The target is the bacterial endolytic peptidoglycan transglycosylase RlpA.

Target sequence: MHGRPGRRSGPKDRDNRAGSASYYANRFQGRKTASGRPYHKDAMTAAHRTLPLGTWVRVTSVRNNRSVVVQINDRGPYYGGRIIDLSRAAATELDMLHSGTARVRLEVLPEPQETGPAPDRSDLIVAFN

Starting nanobody, numbered sequentially along its chain: QVQLQESGGGLVQAGGSLRLSCAASGNYVQYMPMGWYRQAPGKEREFVASISPRGRTNYADSVKGRFTISRDNAKNTVYLQMNSLKPEDTAVYYCAVGNIPFSPSDSGFNYWGQGTQVTVSS

Modelled complex:
């Protein structure tokens, strides 16, 4: 459950709304993601095969109904039938560190935003339609 | 879309206390981390504290033991209780909601408030 996502292409995605989640191993701290930014274990981020980078997704654990919102910043996972790999912080919020995996539902949020420089206090980013 | 409104800043003597509040509007904010950053004149913005949706906290070393972050998910509001204030705590304090990176160079993505001034006199 601690492998790096995105190592090999799998079959075409089915419905991305429900499936198995895992999370990044600690050794991936600082490694470059598909977004070009480093993975940080404490950020609320995730890897997904096809969702645009920068997309916000609510991830809900089926077992305990806990939810967390993550931003997609990486590609994968491509192995094991998983639909999403979470940052360690996100997995901790869902109480899945001990199990290594969790069955989840995904909800793409209507307010995705592009990744960019941290804005000045006067720069508000408009959700796109 | 998320909008943030800070309040509670002001002038206080060294050793005193202030409590900052930040009300967030927007769907799904209860599932996102919230946090506080600050920027003193002539300095880069720095991380102060963060709190996860389920209440796990992180603090900058310079404020540990003096500042306490908390949140009320029913009101989508985050608080920063600042005790034992020092002149070096003088800054504009900004509320943030998003993926809350701990470094400005880790260009994670946050919605930002307008900021509230805290001034600690000696």
């Amino acid at each position: 459950m601690h492998g790096r996502p995105g190592r090999r292409s799998g079959p075409k995605d089915r419905d991305n709304r429900a499936g198995s989640a895992s999370y990044y191993a600690n050794r991936f701290q600082g490694r470059k993601t598909a977004s070009g930014r480093p993975y940080h274990k404490d950020a609320m981020t995730a890897a997904h095969r096809t969702l645009p980078l920068g997309t916000w997704v609510r991830v809900t654990s089926v077992r305990n109904n806990r939810s967390v919102v993550v931003q997609i910043n990486d590609r994968g996972p491509y192995y094991g039938g998983r639909i999403i790999d979470l940052s360690r912080a996100a997995a901790t919020e869902l109480d899945m560190l001990h199990s290594g995996t969790a069955r989840v539902r995904l909800e793409v949020l209507p307010e995705p935003q592009e990744t960019g420089p941290a804005p000045d206090r006067s720069d508000l980013i408009v959700a796109f339609n | 879309q998320v909008q943030l409104q800070e309040s509670g800043g002001g002038l206080v003597q060294a050793g005193g206390s202030l409590r900052l509040s930040c009300a967030a509007s927007g769907n799904y904010v209860q599932y996102m981390p919230m946090g506080w950053y600050r920027q003193a004149p002539g300095k880069e913005r720095e991380f102060v504290a963060s709190i996860s949706p389920r209440g796990r906290t992180n603090y900058a070393d310079s404020v540990k033991g003096r500042f306490t972050i908390s949140r009320d998910n029913a009101k989508n509001t985050v608080y920063l209780q600042m005790n034992s204030l020092k002149p070096e705590d003088t800054a504009v304090y900004y509320c943030a909601v998003g993926n809350i990176p701990f470094s400005p160079s880790d260009s994670g993505f946050n919605y930002w408030g307008q900021g509230t001034q805290v001034t600690v006199s000696s």

All structures and binding outcomes here are computed rather than measured.

The first design combines S52T, R54L and R56K in the binder's CDR2 with S107G in CDR3, and comes out far behind the starting nanobody in the prediction. Binder R56 forms a salt bridge with target E93, packs against T92 and hydrogen-bonds to the A89 backbone. Lysine keeps the charge but, in a shifted pose, finds no lasting partner. T52 and L54 still reach target E93, so the arginine at 56 is a plausible loss, though it is not tested alone.

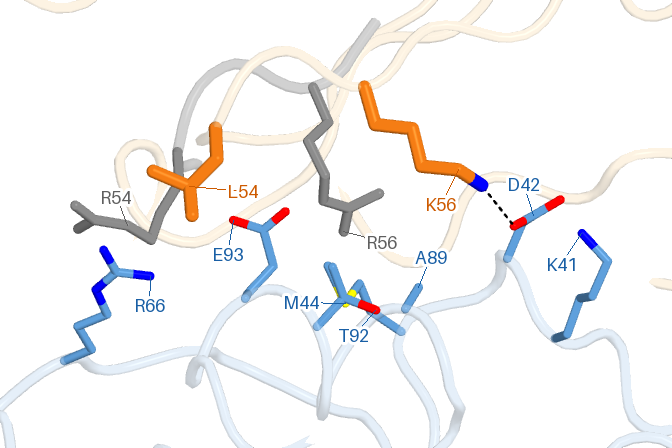
R54L and R56K near target R66, A89, T92 and E93, with old side chains gray, new ones orange and target residues blue. These views use one predicted model apiece and draw its polar contacts as dashes; only those that persist from model to model count as bonds in the text.

Y31S and P33L in CDR1, together with S52R and R54K, leave the next design far behind in the prediction. No reliable pose emerges. In the starting nanobody, Y31 lies against target R58 and the S67–V69 strand, and P33 against M44. Serine would cover much less of that strand, but any of the swaps could contribute.

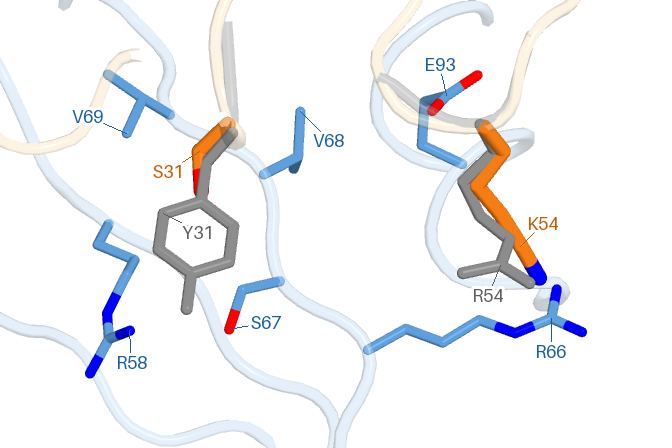
Y31S and R54K, overlaid on the earlier pose, near target R58, R66–V69 and E93.

With Y31H alone, the design comes out behind in the prediction. Histidine preserves the packing along target S67–V69 and the backbone hydrogen bond to V69. However, the pose shifts, and both the packing and the hydrogen bond with target R58 disappear. The smaller ring seems too short to cover this surface.

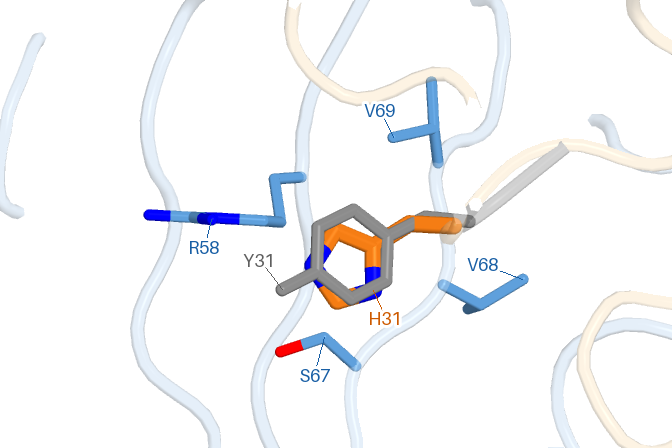
Y31H beside target R58, S67, V68 and V69.

A design carrying M32W, P53N, R56V and N99F falls far behind in the prediction. It has no dependable pose to inspect. Binder M32 and N99 both normally rest against target W56, where large rings might crowd each other, and valine cannot reproduce the salt bridge from binder R56 to target E93.

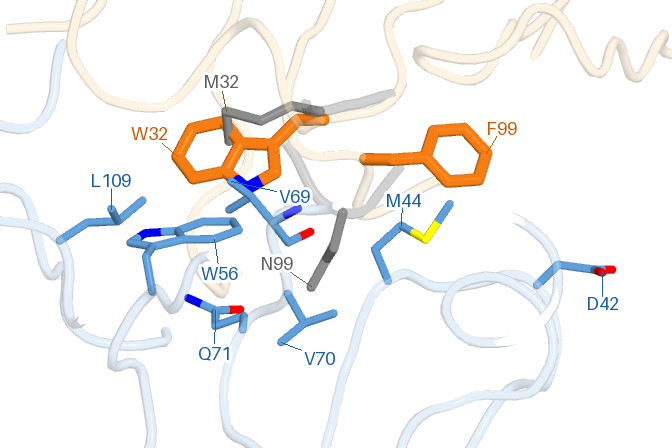
N99F and M32W, overlaid on the earlier pose, near target M44, W56, V69 and Q71.

Y31W, joined by N99L, I100S and F109L in CDR3, puts the design ahead in the prediction. W31 gives up tyrosine's hydrogen bond to target R58 but still packs against it and the neighboring strand. L99 keeps its backbone bond to target M44 and trades a hydrogen bond with Q71 for broader packing across M44, W56, V69 and Q71, a largely nonpolar patch suited to leucine. Binder L109 settles against target Q71, while S100 only grazes A43.

The pose also shifts, bringing binder Q1 and V2 against target P112–E114. Better packing may explain the gain, though no single swap can be credited. This becomes the working design.

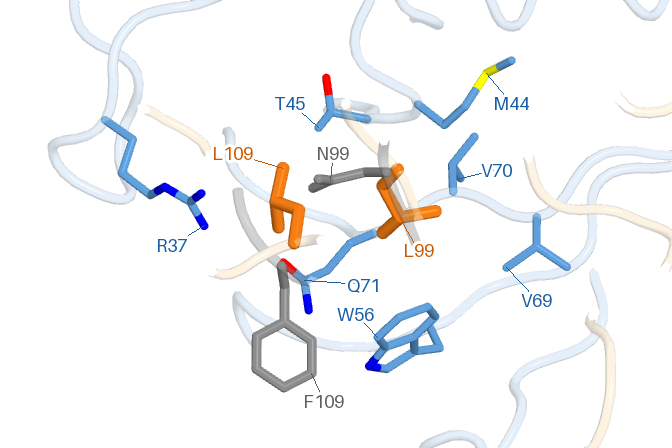
N99L and F109L near target M44, W56, V69 and Q71.

The combination Y28V, F102R, S105Y and Y111H comes out far behind the working design in the prediction. Valine largely gives up the packing of binder Y28 on target L109, P110 and P112. R102 scarcely reaches target D42 despite its opposite charge, and binder N27 loses its backbone bond to target Q113. New contacts from binder Y105 to target P38 and from H111 to Q113 apparently do not compensate.

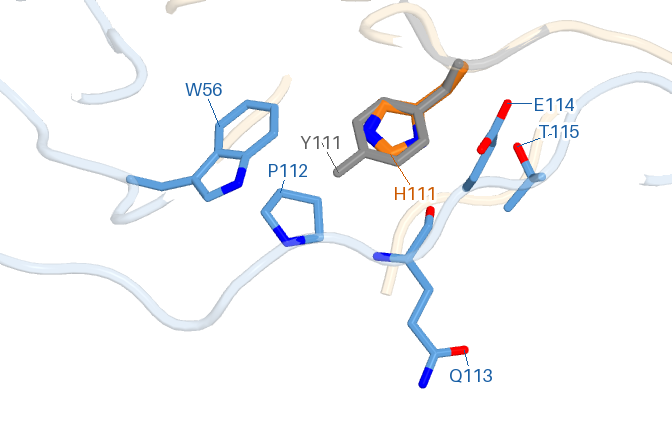
Y111H near target P112–T115, with the old binder overlaid on the new pose.

Y28L, S52R, L99V and F102Y together also land far behind in the prediction. The nanobody binds in a different pose, with its Y102 against target W56, V69 and the loop around P110. Binder R52 leaves target E93 for E114, L28 moves to W56 and L124, and V99 holds no stable contact. The many contacts of Y102 thus come with the loss of the earlier arrangement.

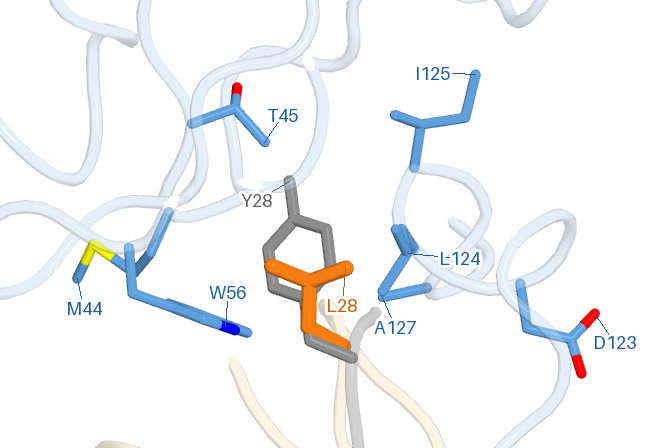
Y28L near target W56 and L124, with the old binder overlaid on the new pose.

S107E on its own comes out about level in the prediction. Neither serine nor glutamate at this CDR3 position makes lasting contact with the target, so the added charge seems to have nothing to act on. The working design keeps serine.

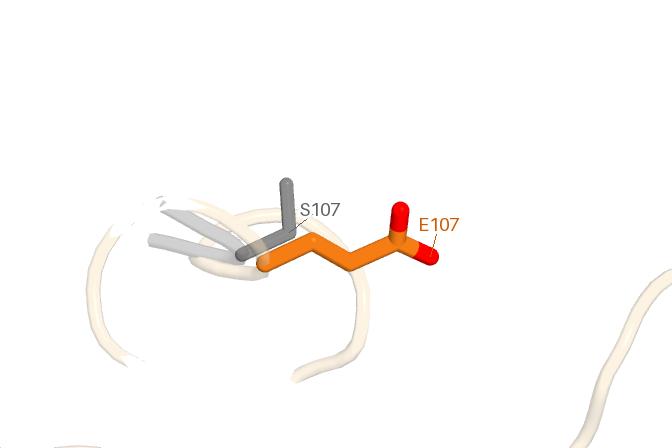
S107E, with no target residue close enough to be drawn.

The single swap P53W sends the design far behind in the prediction. Binder P53 packs against target E93, whereas the tryptophan variant has no trustworthy pose. The large ring may not fit here, or CDR2 may depend on proline's rigidity for its shape.

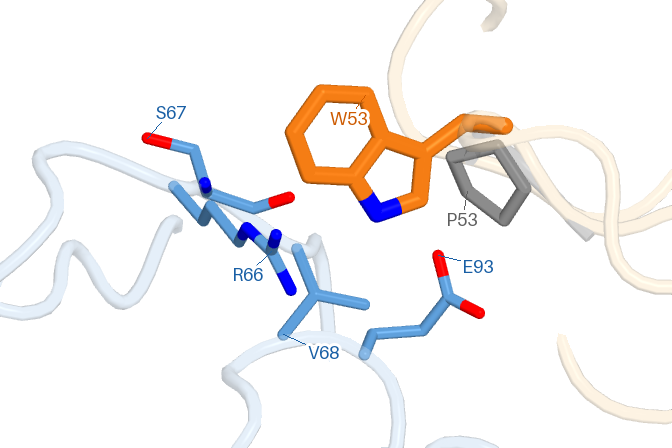
P53W, overlaid on the earlier pose, near target R66–V68 and E93.

With S100G, the design comes out ahead in the prediction. Serine and glycine both merely brush target A43, so direct contact does not explain the gain. Nearby, binder P101 now packs on target H40 while F102 leaves D42, suggesting that glycine's flexibility lets CDR3 settle differently. G100 joins the working design.

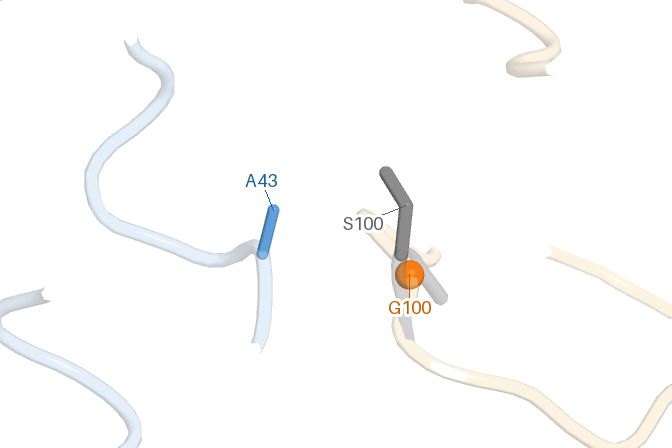
S100G beside target A43.

The prediction puts S107R roughly even with the working design. Arginine only skims target D123–I125, and in the shifted pose binder V2, N27 and Y28 give up some contacts around target P110–Q113. Neither charge at binder position 107 offers a predicted advantage, and serine stays.

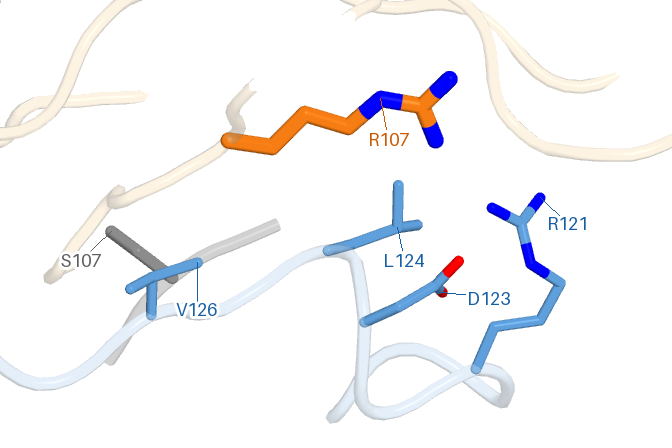
S107R near target R121, D123, L124 and V126, with the old binder overlaid on the new pose.

Swapping in Y28L, S52P, R54Y and G100D leaves the design about level in the prediction. L28 retains only target L109 among tyrosine's partners, and P52 packs on target E93 instead of hydrogen-bonding to it. Y54 removes a positive charge beside target R66 and bonds to the S67 backbone, while D100 packs on A43.

As the pose shifts, binder R56 loses its salt bridge, but G55 gains a backbone bond to target E93. Gains and losses may cancel, and the salt bridge is evidently dispensable in this setting. The working design is unchanged.

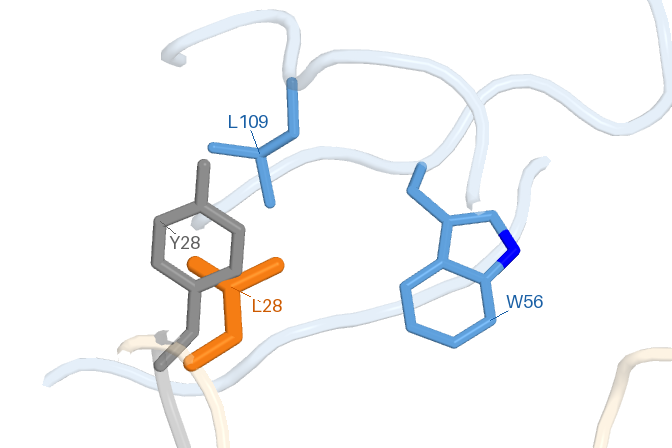
Y28L near target W56 and L109, with the old binder overlaid on the new pose.

N27Y, a lone swap in CDR1, comes out far behind in the prediction. Binder N27 packs against target Q113 and hydrogen-bonds to its backbone. Tyrosine makes no stable contact, and the nanobody adopts a different pose. A compact polar residue seems better suited to holding the two backbones together.

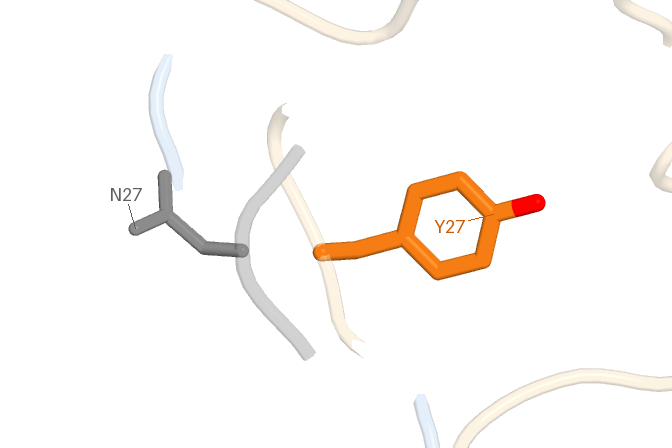
N27Y, with the old binder overlaid on the new pose and no target residue close enough to be drawn.

R54N, L99K, G100I and S103Y place the design behind in the prediction. Binder N54 hydrogen-bonds to target E93 and Y103 packs on H40, but P101 loses H40 and I100 hardly reaches D42. K99 gives up all of leucine's contacts, including the backbone bond to target M44. A charge is probably unwelcome on that nonpolar patch, although the other swaps may share the cost.

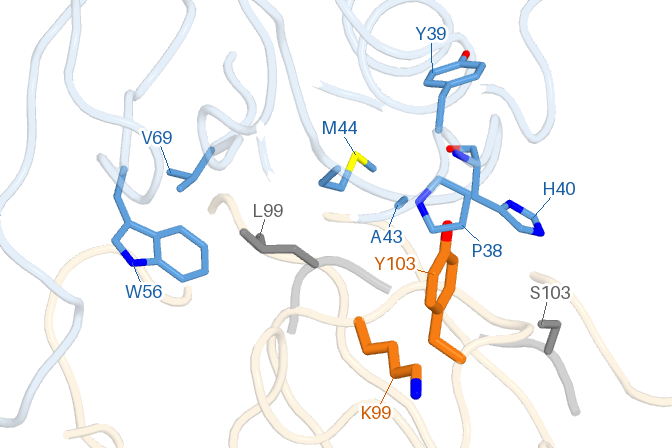
L99K and S103Y near target H40, M44, W56 and V69.

With only S52D changed, the design drops far behind in the prediction. Serine's hydrogen bond to target E93 gives way to two negative charges close together. Binder P53 also loses its packing on E93, and W31 its backbone bond to target V69, suggesting that the repulsion loosens CDR1 as well as CDR2.

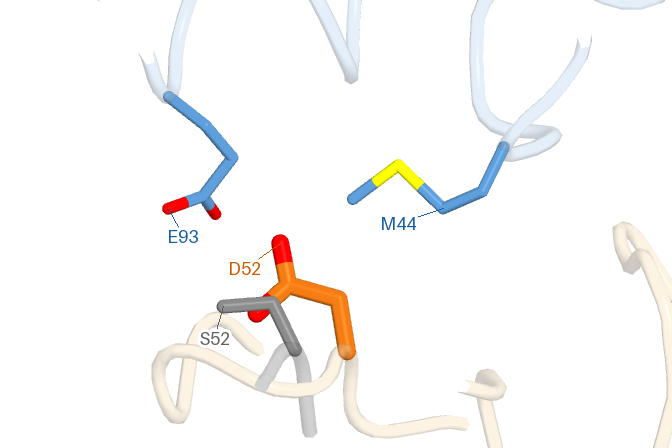
S52D near target M44 and E93.

A design with Y28W, S52D, P53L and G108A comes out far behind in the prediction. It yields no credible pose. It repeats the aspartate that is costly alone and removes the proline beside target E93, so little can be inferred about binder W28 or A108.

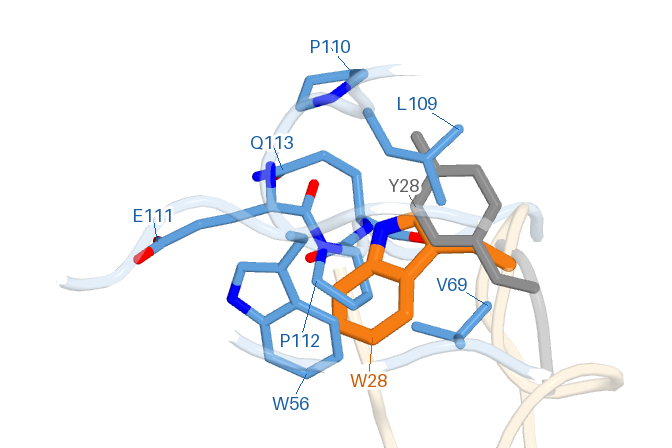
Y28W, overlaid on the earlier pose, near target W56, V69 and L109–Q113.

The best design overall carries Y31W, N99L, I100G and F109L. It comes out ahead of the starting nanobody in the prediction, with a confidently modelled interface.

Its sequence: QVQLQESGGGLVQAGGSLRLSCAASGNYVQWMPMGWYRQAPGKEREFVASISPRGRTNYADSVKGRFTISRDNAKNTVYLQMNSLKPEDTAVYYCAVGLGPFSPSDSGLNYWGQGTQVTVSS

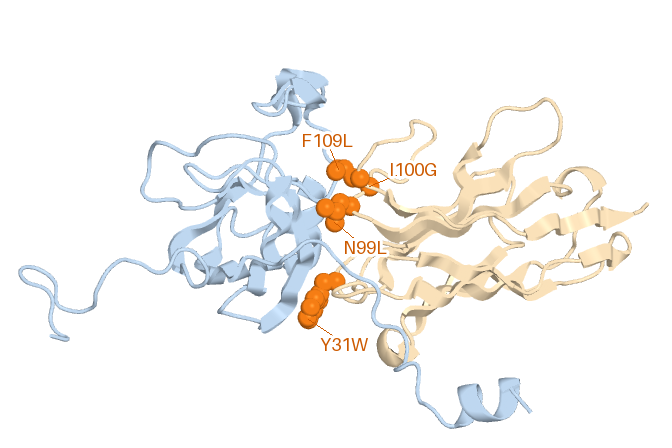
The final complex, with the target pale blue, the binder pale orange and side chains that differ from the start as orange spheres.

The predictions favor a binder that covers the target's strands while holding the helix and loops beside them. Binder position 31 suits a large aromatic residue spanning target R58 and S67–V69. Position 99 suits leucine against target M44, W56 and V69–Q71, although it is never changed alone. Glycine at binder position 100 is preferred to serine, with P101 resting on target H40 and D42.

Around target E93, the favored binder residues are a small, uncharged one at 52 and proline at 53, with R56 supplying a useful-looking but replaceable salt bridge. Along target L109–E114, the predictions favor binder N27, supported by Y28 and the nanobody's first residues. They argue against aspartate at binder position 52, bulky rings at 27 or 53, histidine at 31 and, less certainly, lysine at 99. Adding a charge at 107 brings no predicted benefit.